# Substitutions in a minibinder against a bacterial 5'-nucleotidase

Target, a bacterial 5'-nucleotidase: MENNMKKYILFDLDGTLTEPKEGITKSVQYALDSIGIHEPDLNNLIKFIGPPLEVSFKEYYGLNDADTKEAVKRYRERYKDVGIFENSIYDGVTDMLDALKKQGAELALATSKPDIFAERIVDEYGMRPYLDVVAGGKINGSCVKADVIREAFEKLGIGEDDKKKVIMVGDREHDIIGANECGIESVGVYFGYAAPGELEAAGATYIVSSMGELKQLLLELSSEAQEEEGQR

Starting binder: MSTFRRLRLVRQEILTAADGDTYRVNVHKFLDPDDDDDDPGYLAVGRNLDTKEINFLGGYDDEDDYDVDDLDDYTEEEFLDIARRRR

The two are predicted to dock like this:
């Protein structure tokens, strides 16, 4: 119990801090259309929110490597200038981030979304003042969650002995699995895009169902970090 | 459960069933800081690791006087029964 004090809180972005459904699903639809696949019902594309695009195109549409590469390219054409702004911040996020910073927590993004897009979203929606680190996928590299979490570790100076002080917050199984692979605890949130049971089956350490519950839990878990630093 | 659900993972088992498939059973404890008598329920979820399907989402009656020691006495077959149970 004492070792559950959290000094470092890593957040996923899409479906955890922001509501990206319009931008993501419309940009997926555009990409599929460009390779001859017509999917008029955006609700069938909600499953794309969370996992890396390449994985989702292959899994859900059976695309070969060439078509996957083209779909990702086309997705990003629309997303970079249009879809990225078809977004909003969830109610209560800024208040939560502010409260956690005031307790002395160090806050980071760890998102599969390419870092160049994540940085723009952080600036657009007023999250920049609260975030010590932004770790995101690489447009020409890995978007795997565990790699992004390891980048956050490097940027925050988190060593092996510090992992007990780290918690990952996300709304999809890939966030939980990535946390497990990196040896850290996790909070699964059901106010995003997980299917029923998804977060429990992935082995989330904690599960909450609202932003209010998330804030309460994180403040409880991080309160001792402020006391250790001797700050009030 | 309609207003909120706050859970903590307390046990994970990886078991191979007689059918040859491998299952992961995660057990979460319900957390209710205002609970009426501190009688925690448990939620057990089984995932078939070979098919990737979430086969069961089960739970214990929250009115039962469960503790973690009862789970320590479960046989592999009892955990597999939980993992394959359907809601």
């Amino acid at each position: 119990m004492e070792n559950n004090m959290k000094k470092y809180i890593l957040f996923d972005l899409d479906g955890t801090l922001t509501e990206p459904k319009e931008g993501i699903t419309k940009s997926v639809q555009y990409a599929l259309d460009s390779i001859g696949i017509h999917e008029p019902d955006l609700n069938n594309l909600i499953k794309f929110i969370g996992p890396p695009l390449e994985v989702s195109f292959k899994e859900y549409y059976g695309l070969n490597d060439a078509d996957t590469k083209e779909a990702v390219k086309r997705y990003r054409e629309r997303y970079k200038d249009v879809g990225i702004f078809e977004n909003s911040i969830y109610d209560g996020v800024t208040d939560m981030l502010d409260a956690l910073k005031k307790q002395g927590a160090e806050l980071a993004l760890a998102t599969s979304k390419p870092d160049i897009f994540a940085e723009r979203i952080v600036d657009e929606y007023g999250m920049r003042p609260y975030l010590d680190v932004v770790a995101g996928g690489k447009i020409n590299g890995s978007c795997v969650k565990a790699d992004v979490i390891r980048e956050a570790f490097e940027k925050l100076g988190i060593g092996e002995d510090d992992k007990k002080k780290v918690i990952m917050v996300g709304d999809r199984e890939h966030d939980i699995i990535g946390a497990n692979e990196c040896g850290i605890e996790s909070v699964g949130v059901y106010f995003g895009y997980a299917a029923p049971g998804e977060l429990e089956a992935a082995g989330a350490t904690y599960i909450v169902s609202s932003m209010g519950e998330l804030k309460q839990l994180l403040l409880e878990l991080s309160s001792e970090a402020q006391e250790e630093e001797g700050q009030r | 459960m309609s207003t909120f659900r706050r859970l903590r993972l307390v046990r994970q088992e990886i078991l191979t069933a007689a059918d040859g498939d491998t299952y992961r059973v995660n057990v979460h404890k319900f957390l209710d800081p205002d609970d009426d008598d501190d009688d925690p329920g448990y939620l057990a979820v089984g995932r078939n690791l070979d098919t990737k399907e979430i086969n069961f989402l089960g739970g214990y009656d929250d009115e039962d006087d469960y503790d973690v020691d009862d789970l320590d006495d479960y046989t592999e077959e009892e955990f597999l029964d939980i993992a394959r149970r359907r809601r």

All structures and binding effects described here are computed, not measured.

## Round 1

Binder L7 packs against target E200 and I207 and pairs with I207's backbone, while binder R8 rests on target Y206. Could you tell me whether L7M/R8F improves affinity?

No, predicted affinity drops. The variant finds no reliable placement on the target, so its contacts cannot explain the loss or single out either substitution.

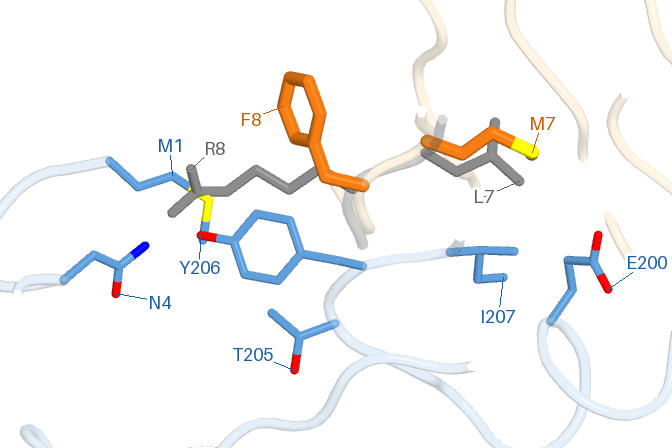
L7M/R8F near target E200, Y206 and I207, with old side chains gray, new ones orange and target residues blue. Dashes in these pictures mark polar contacts in a single prediction; only those that persist from model to model count as bonds in the text.

## Round 2

Binder loop residue R6 touches target L217 and forms a salt bridge with target E220. How does R6K change affinity?

It probably lowers it, and the modelled binding position becomes uncertain. Lysine keeps the charge, so arginine's longer reach and broader hydrogen-bonding tip may matter.

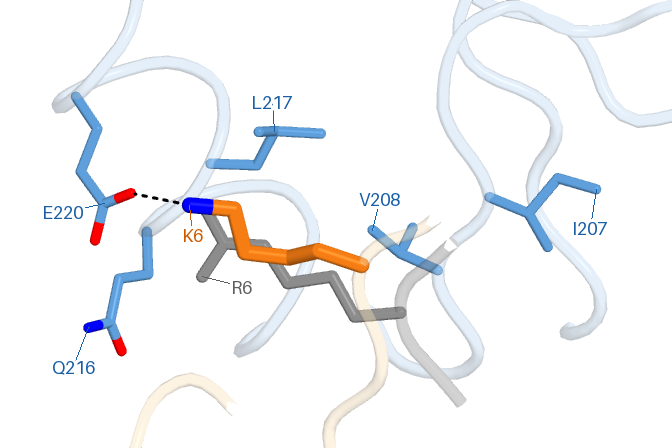
R6K near target V208, L217 and E220.

## Round 3

F79, in the binder's helix, has no lasting target contact. If we swap in F79I, does the binder hold on any differently?

Yes, it is predicted to hold on far better, and this becomes the running best. I79 and L80 now pack on target P196, binder I54 reaches target G197, and binder R6 reaches target V208, though R24 loses its hydrogen bond to target A201. The smaller side chain may let the helix settle against the proline's nonpolar ring.

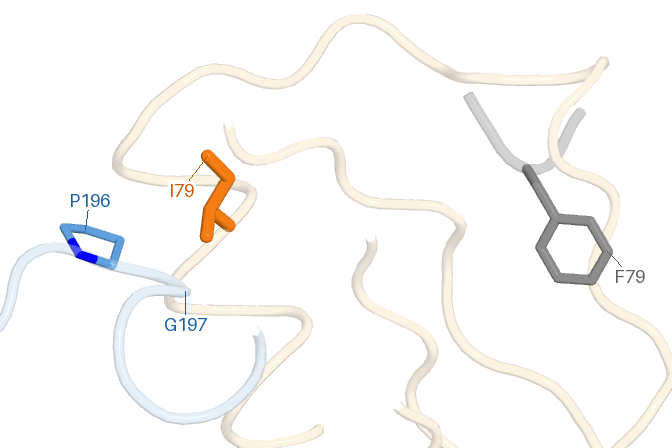
F79I near target P196 and G197, with the old binder overlaid on the new pose.

## Round 4

Binder strand residue H28 packs on target E200 and I207 and hydrogen-bonds to target A204's backbone. A83, in the binder's helix, only grazes E200. What's the verdict on H28Y/A83L?

Neutral: predicted binding is about unchanged, and the running best stays. Y28 adds a hydrogen bond to E200's backbone, and L83 meets target P196. Losses elsewhere, including binder R6's salt bridge to target E220, may offset these gains.

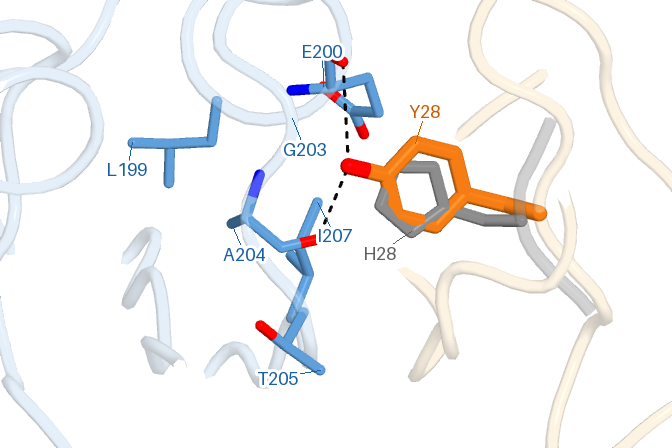
H28Y near target E200, A204 and I207.

## Round 5

I14, on the binder's first strand, makes no sustained contact with the target. Does I14T improve affinity?

No, predicted affinity is steady, and the substitution is not kept. Threonine also stays clear of the target and, like isoleucine, is branched in a way that suits strands.

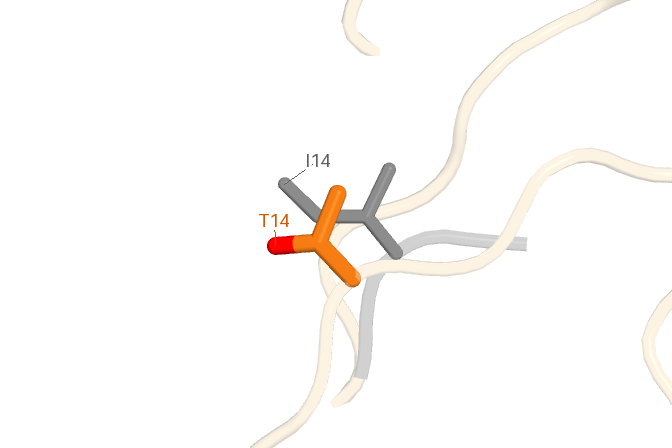
I14T, with no target residue close enough to draw.

## Round 6

Binder R6 contacts target V208, E213 and E220, and L7 pairs with target I207. On the binder's strands, Q12 brushes target G203 and F56 covers target G197. How does R6K/L7E/Q12V/F56N change affinity?

It probably lowers it sharply. The binder shifts, K6 retains only E213, and V12 and N56 have no stable contacts. E7 puts a negative charge beside target E200. Repulsion, the missing salt bridge and lost nonpolar packing could all contribute.

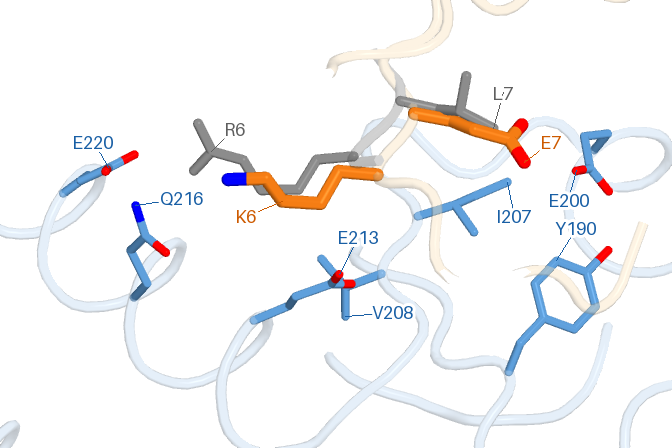
R6K/L7E near target E200, I207, E213 and E220.

## Round 7

Binder F4 rests on target E213, L7 and H28 both touch target I207, and loop residue E63 has no regular partner. With F4E/L7Y/H28Y/E63P, does the binder hold on any differently?

Not really; the prediction is much as before, and the running best stands. Both tyrosines hydrogen-bond to target E200, while P63 stays off the target. E4 sits near the like-charged E213, and binder L80 leaves target P196, so gains and costs may cancel.

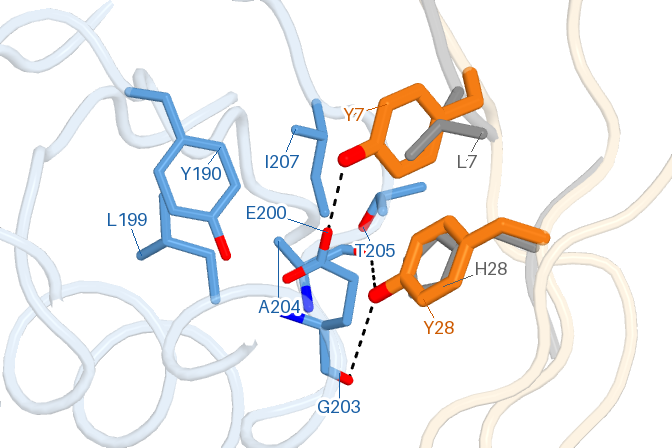
H28Y/L7Y near target E200, A204 and I207.

## Round 8

Binder R8 lies on target Y206, H28 on target E200 and I207, F56 on target G197, and L80 on target P196. What's the verdict on R8E/H28E/F56M/L80F?

Unfavorable, with weaker predicted binding. The binder moves: E8 and F80 lose their partners, E28 hardly reaches the target, and M56 lands on E200. Binder R6 also loses its salt bridge. Extra glutamates plausibly suit this acidic surface poorly, though no substitution is isolated.

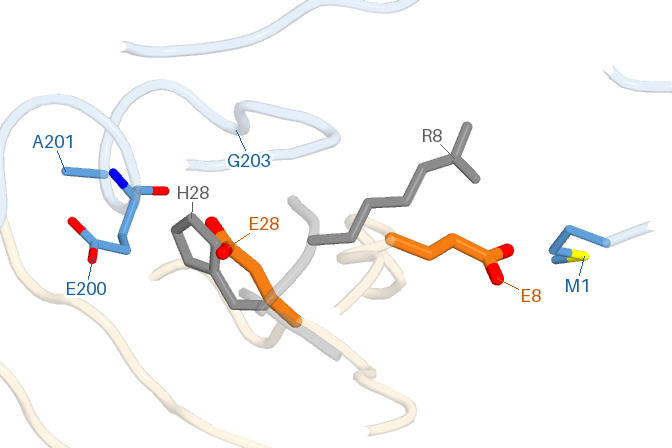
H28E/R8E near target E200, A201 and G203, with the old binder overlaid on the new pose.

## Round 9

Binder L7 packs on target I207 and hydrogen-bonds to it backbone to backbone. Does L7M alone improve affinity?

No, computed affinity holds level, so leucine stays. Methionine, similarly nonpolar, preserves both contacts and also touches target E200. This casts suspicion on R8F in round 1, although that round used an earlier binder.

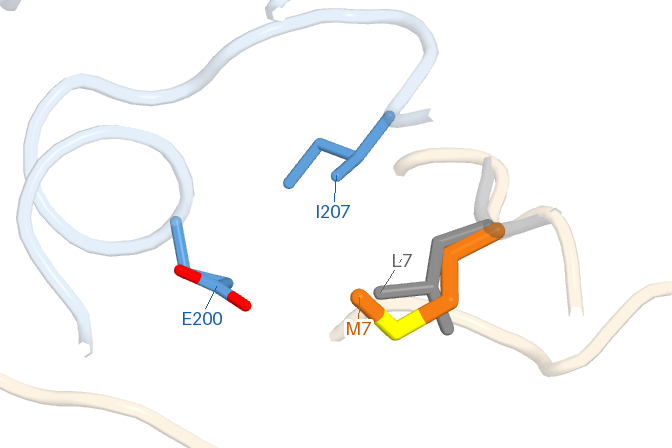
L7M near target E200 and I207.

## Round 10

Binder A18, in a loop, and G59, in a strand, have no settled target contacts. H28 bonds to target A204's backbone, and A83 skims target E200. How does A18S/H28Y/G59L/A83L change affinity?

It probably raises it, and all four enter the running best. Y28 bonds to the backbones of both E200 and A204, and L83 packs on target P196. That pair was neutral in round 4, so S18 or L59 seems to contribute without touching the target. Replacing glycine might steady the strand, but the contacts do not settle this.

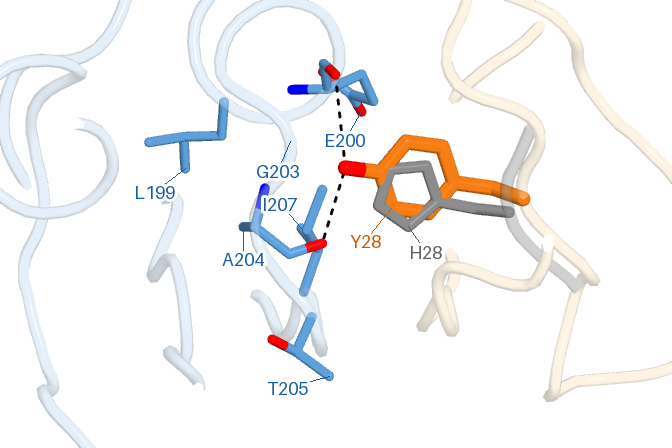
H28Y near target E200, A204 and I207.

## Round 11

Binder L9 packs on target G203 and T205 and pairs with T205's backbone, while strand residue L43 scarcely reaches target E200. If we swap in L9Q/L43M, does the binder hold on any differently?

Yes, it is predicted to lose some hold. Q9 trades packing on G203 for a hydrogen bond to its backbone, and M43 packs on E200. A polar amide may be a poor exchange for leucine's nonpolar cover, though L43M could share the blame.

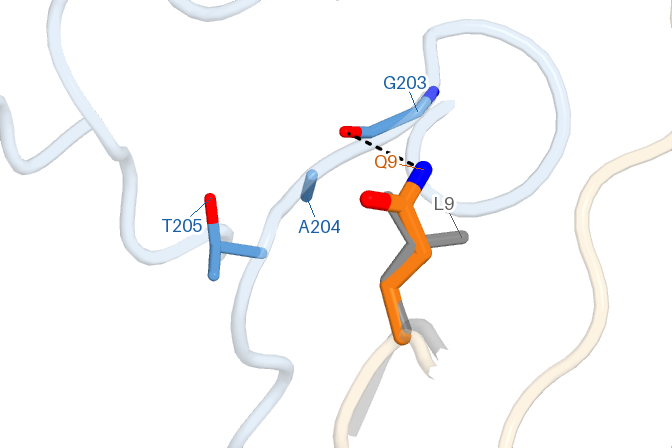
L9Q near target G203, A204 and T205.

## Round 12

Binder F4 now packs on target Y190, with a backbone hydrogen bond to target S209, and F56 covers target G197. What's the verdict on F4H/F56T?

Unfavorable: modelled binding weakens. H4 keeps both contacts, but T56 no longer reaches the target, and binder L83 leaves target P196. Losing the large ring at 56 seems the likelier cause, since glycine leaves exposed backbone for a ring to lie against.

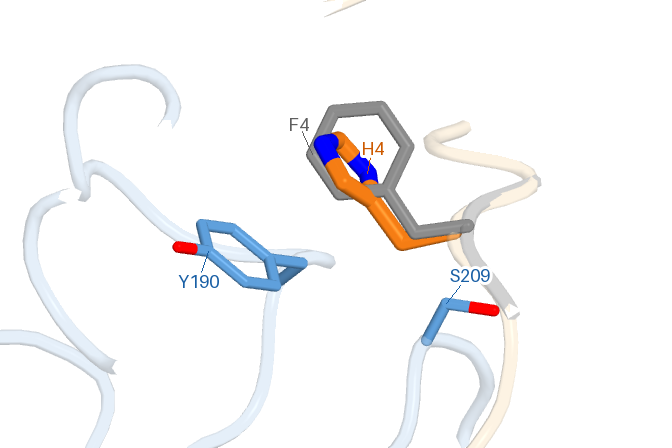
F4H near target Y190 and S209.

## Round 13

Binder L9 still sits against target G203 and T205. Does L9Y improve affinity?

No, predicted affinity drops steeply. Y9 keeps the same partners and backbone pairing, so its own contacts do not explain the fall. Binder I54 picks up target E198 while L83 loses target P196, hinting that the bulkier ring disturbs the wider fit.

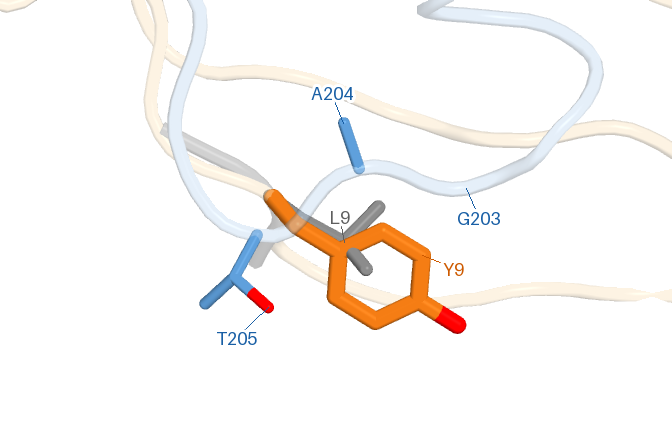
L9Y near target G203, A204 and T205.

## Round 14

Binder F4 contacts target Y190 and S209, and L7 contacts target E200 and I207. How does F4G/L7M change affinity?

It probably raises it, and both join the running best. M7 keeps leucine's contacts, while the backbones of G4 and R5 hydrogen-bond to target E213. Binder R6 gains target Q216 and L31 gains target Y206, though I79 and L83 leave target P196. Since L7M was neutral earlier, glycine's flexibility may be what helps, but F4G is untested alone.

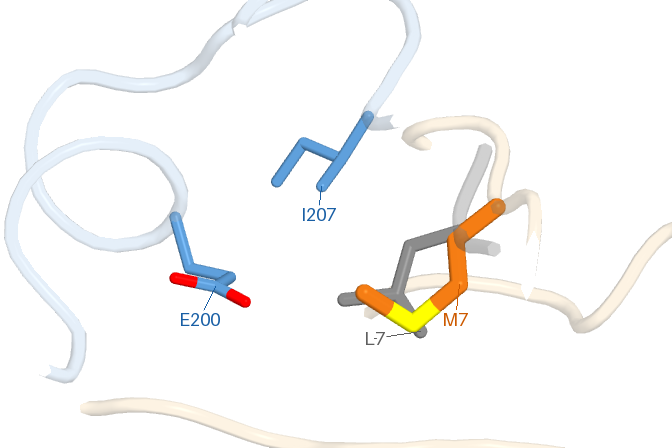
L7M near target E200 and I207.

## Round 15

Binder strand residue V45 packs on target helix residues E200 and A201. With V45N, does the binder hold on any differently?

Yes, its predicted grip loosens, and valine stays. N45 keeps both contacts and adds a hydrogen bond to A201's backbone. That bond may not repay the cost of taking an amide out of water, and asparagine generally suits strands less well.

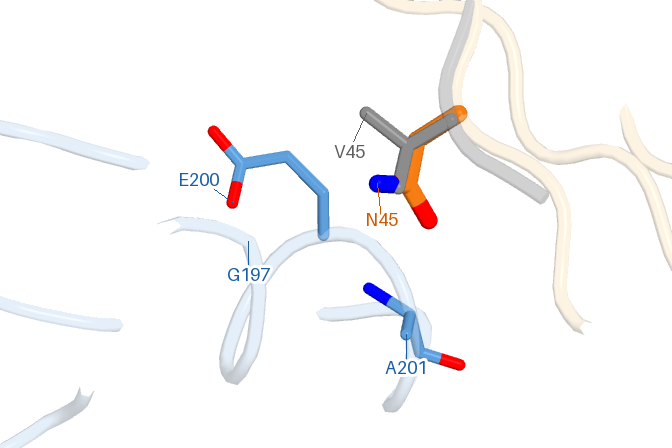
V45N near target G197, E200 and A201.

## What the target wants

The best design overall comes from round 14 and carries F4G/L7M/A18S/H28Y/G59L/F79I/A83L. It is predicted to bind far better than the starting binder.

Final binder: MSTGRRMRLVRQEILTASDGDTYRVNVYKFLDPDDDDDDPGYLAVGRNLDTKEINFLGLYDDEDDYDVDDLDDYTEEEILDILRRRR

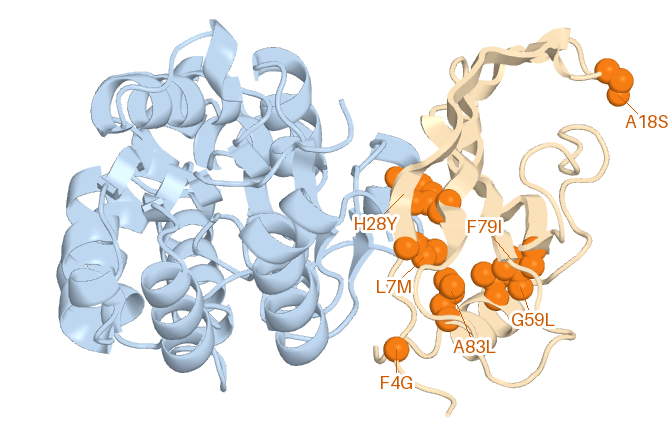
The final complex, with the target pale blue, the binder pale orange and side chains that differ from the start as orange spheres.

The predictions favor a binder strand paired with target T205 and I207, with leucine or methionine at binder position 7 and leucine at 9. They favor arginine at 6, facing target E220, and at 8, over target Y206, although position 8 was only changed alongside others. Glycine at 4 accompanies backbone bonds to target E213.

Around target E200, A201 and A204, the favored binder has valine at 45 and histidine or tyrosine at 28. It also retains N26's hydrogen bonds and R47's salt bridge to target E173, neither tested by substitution. Target P196 and G197 appear to prefer nonpolar cover from binder I54, F56 and L80. Isoleucine in place of phenylalanine at 79 gives the largest predicted gain, even though its direct contact does not last.

The predictions argue against lysine at 6, tyrosine at 9 and asparagine at 45. Less directly, they discourage replacing F56, placing glutamates against this acidic surface, and giving up nonpolar packing merely to add a hydrogen bond.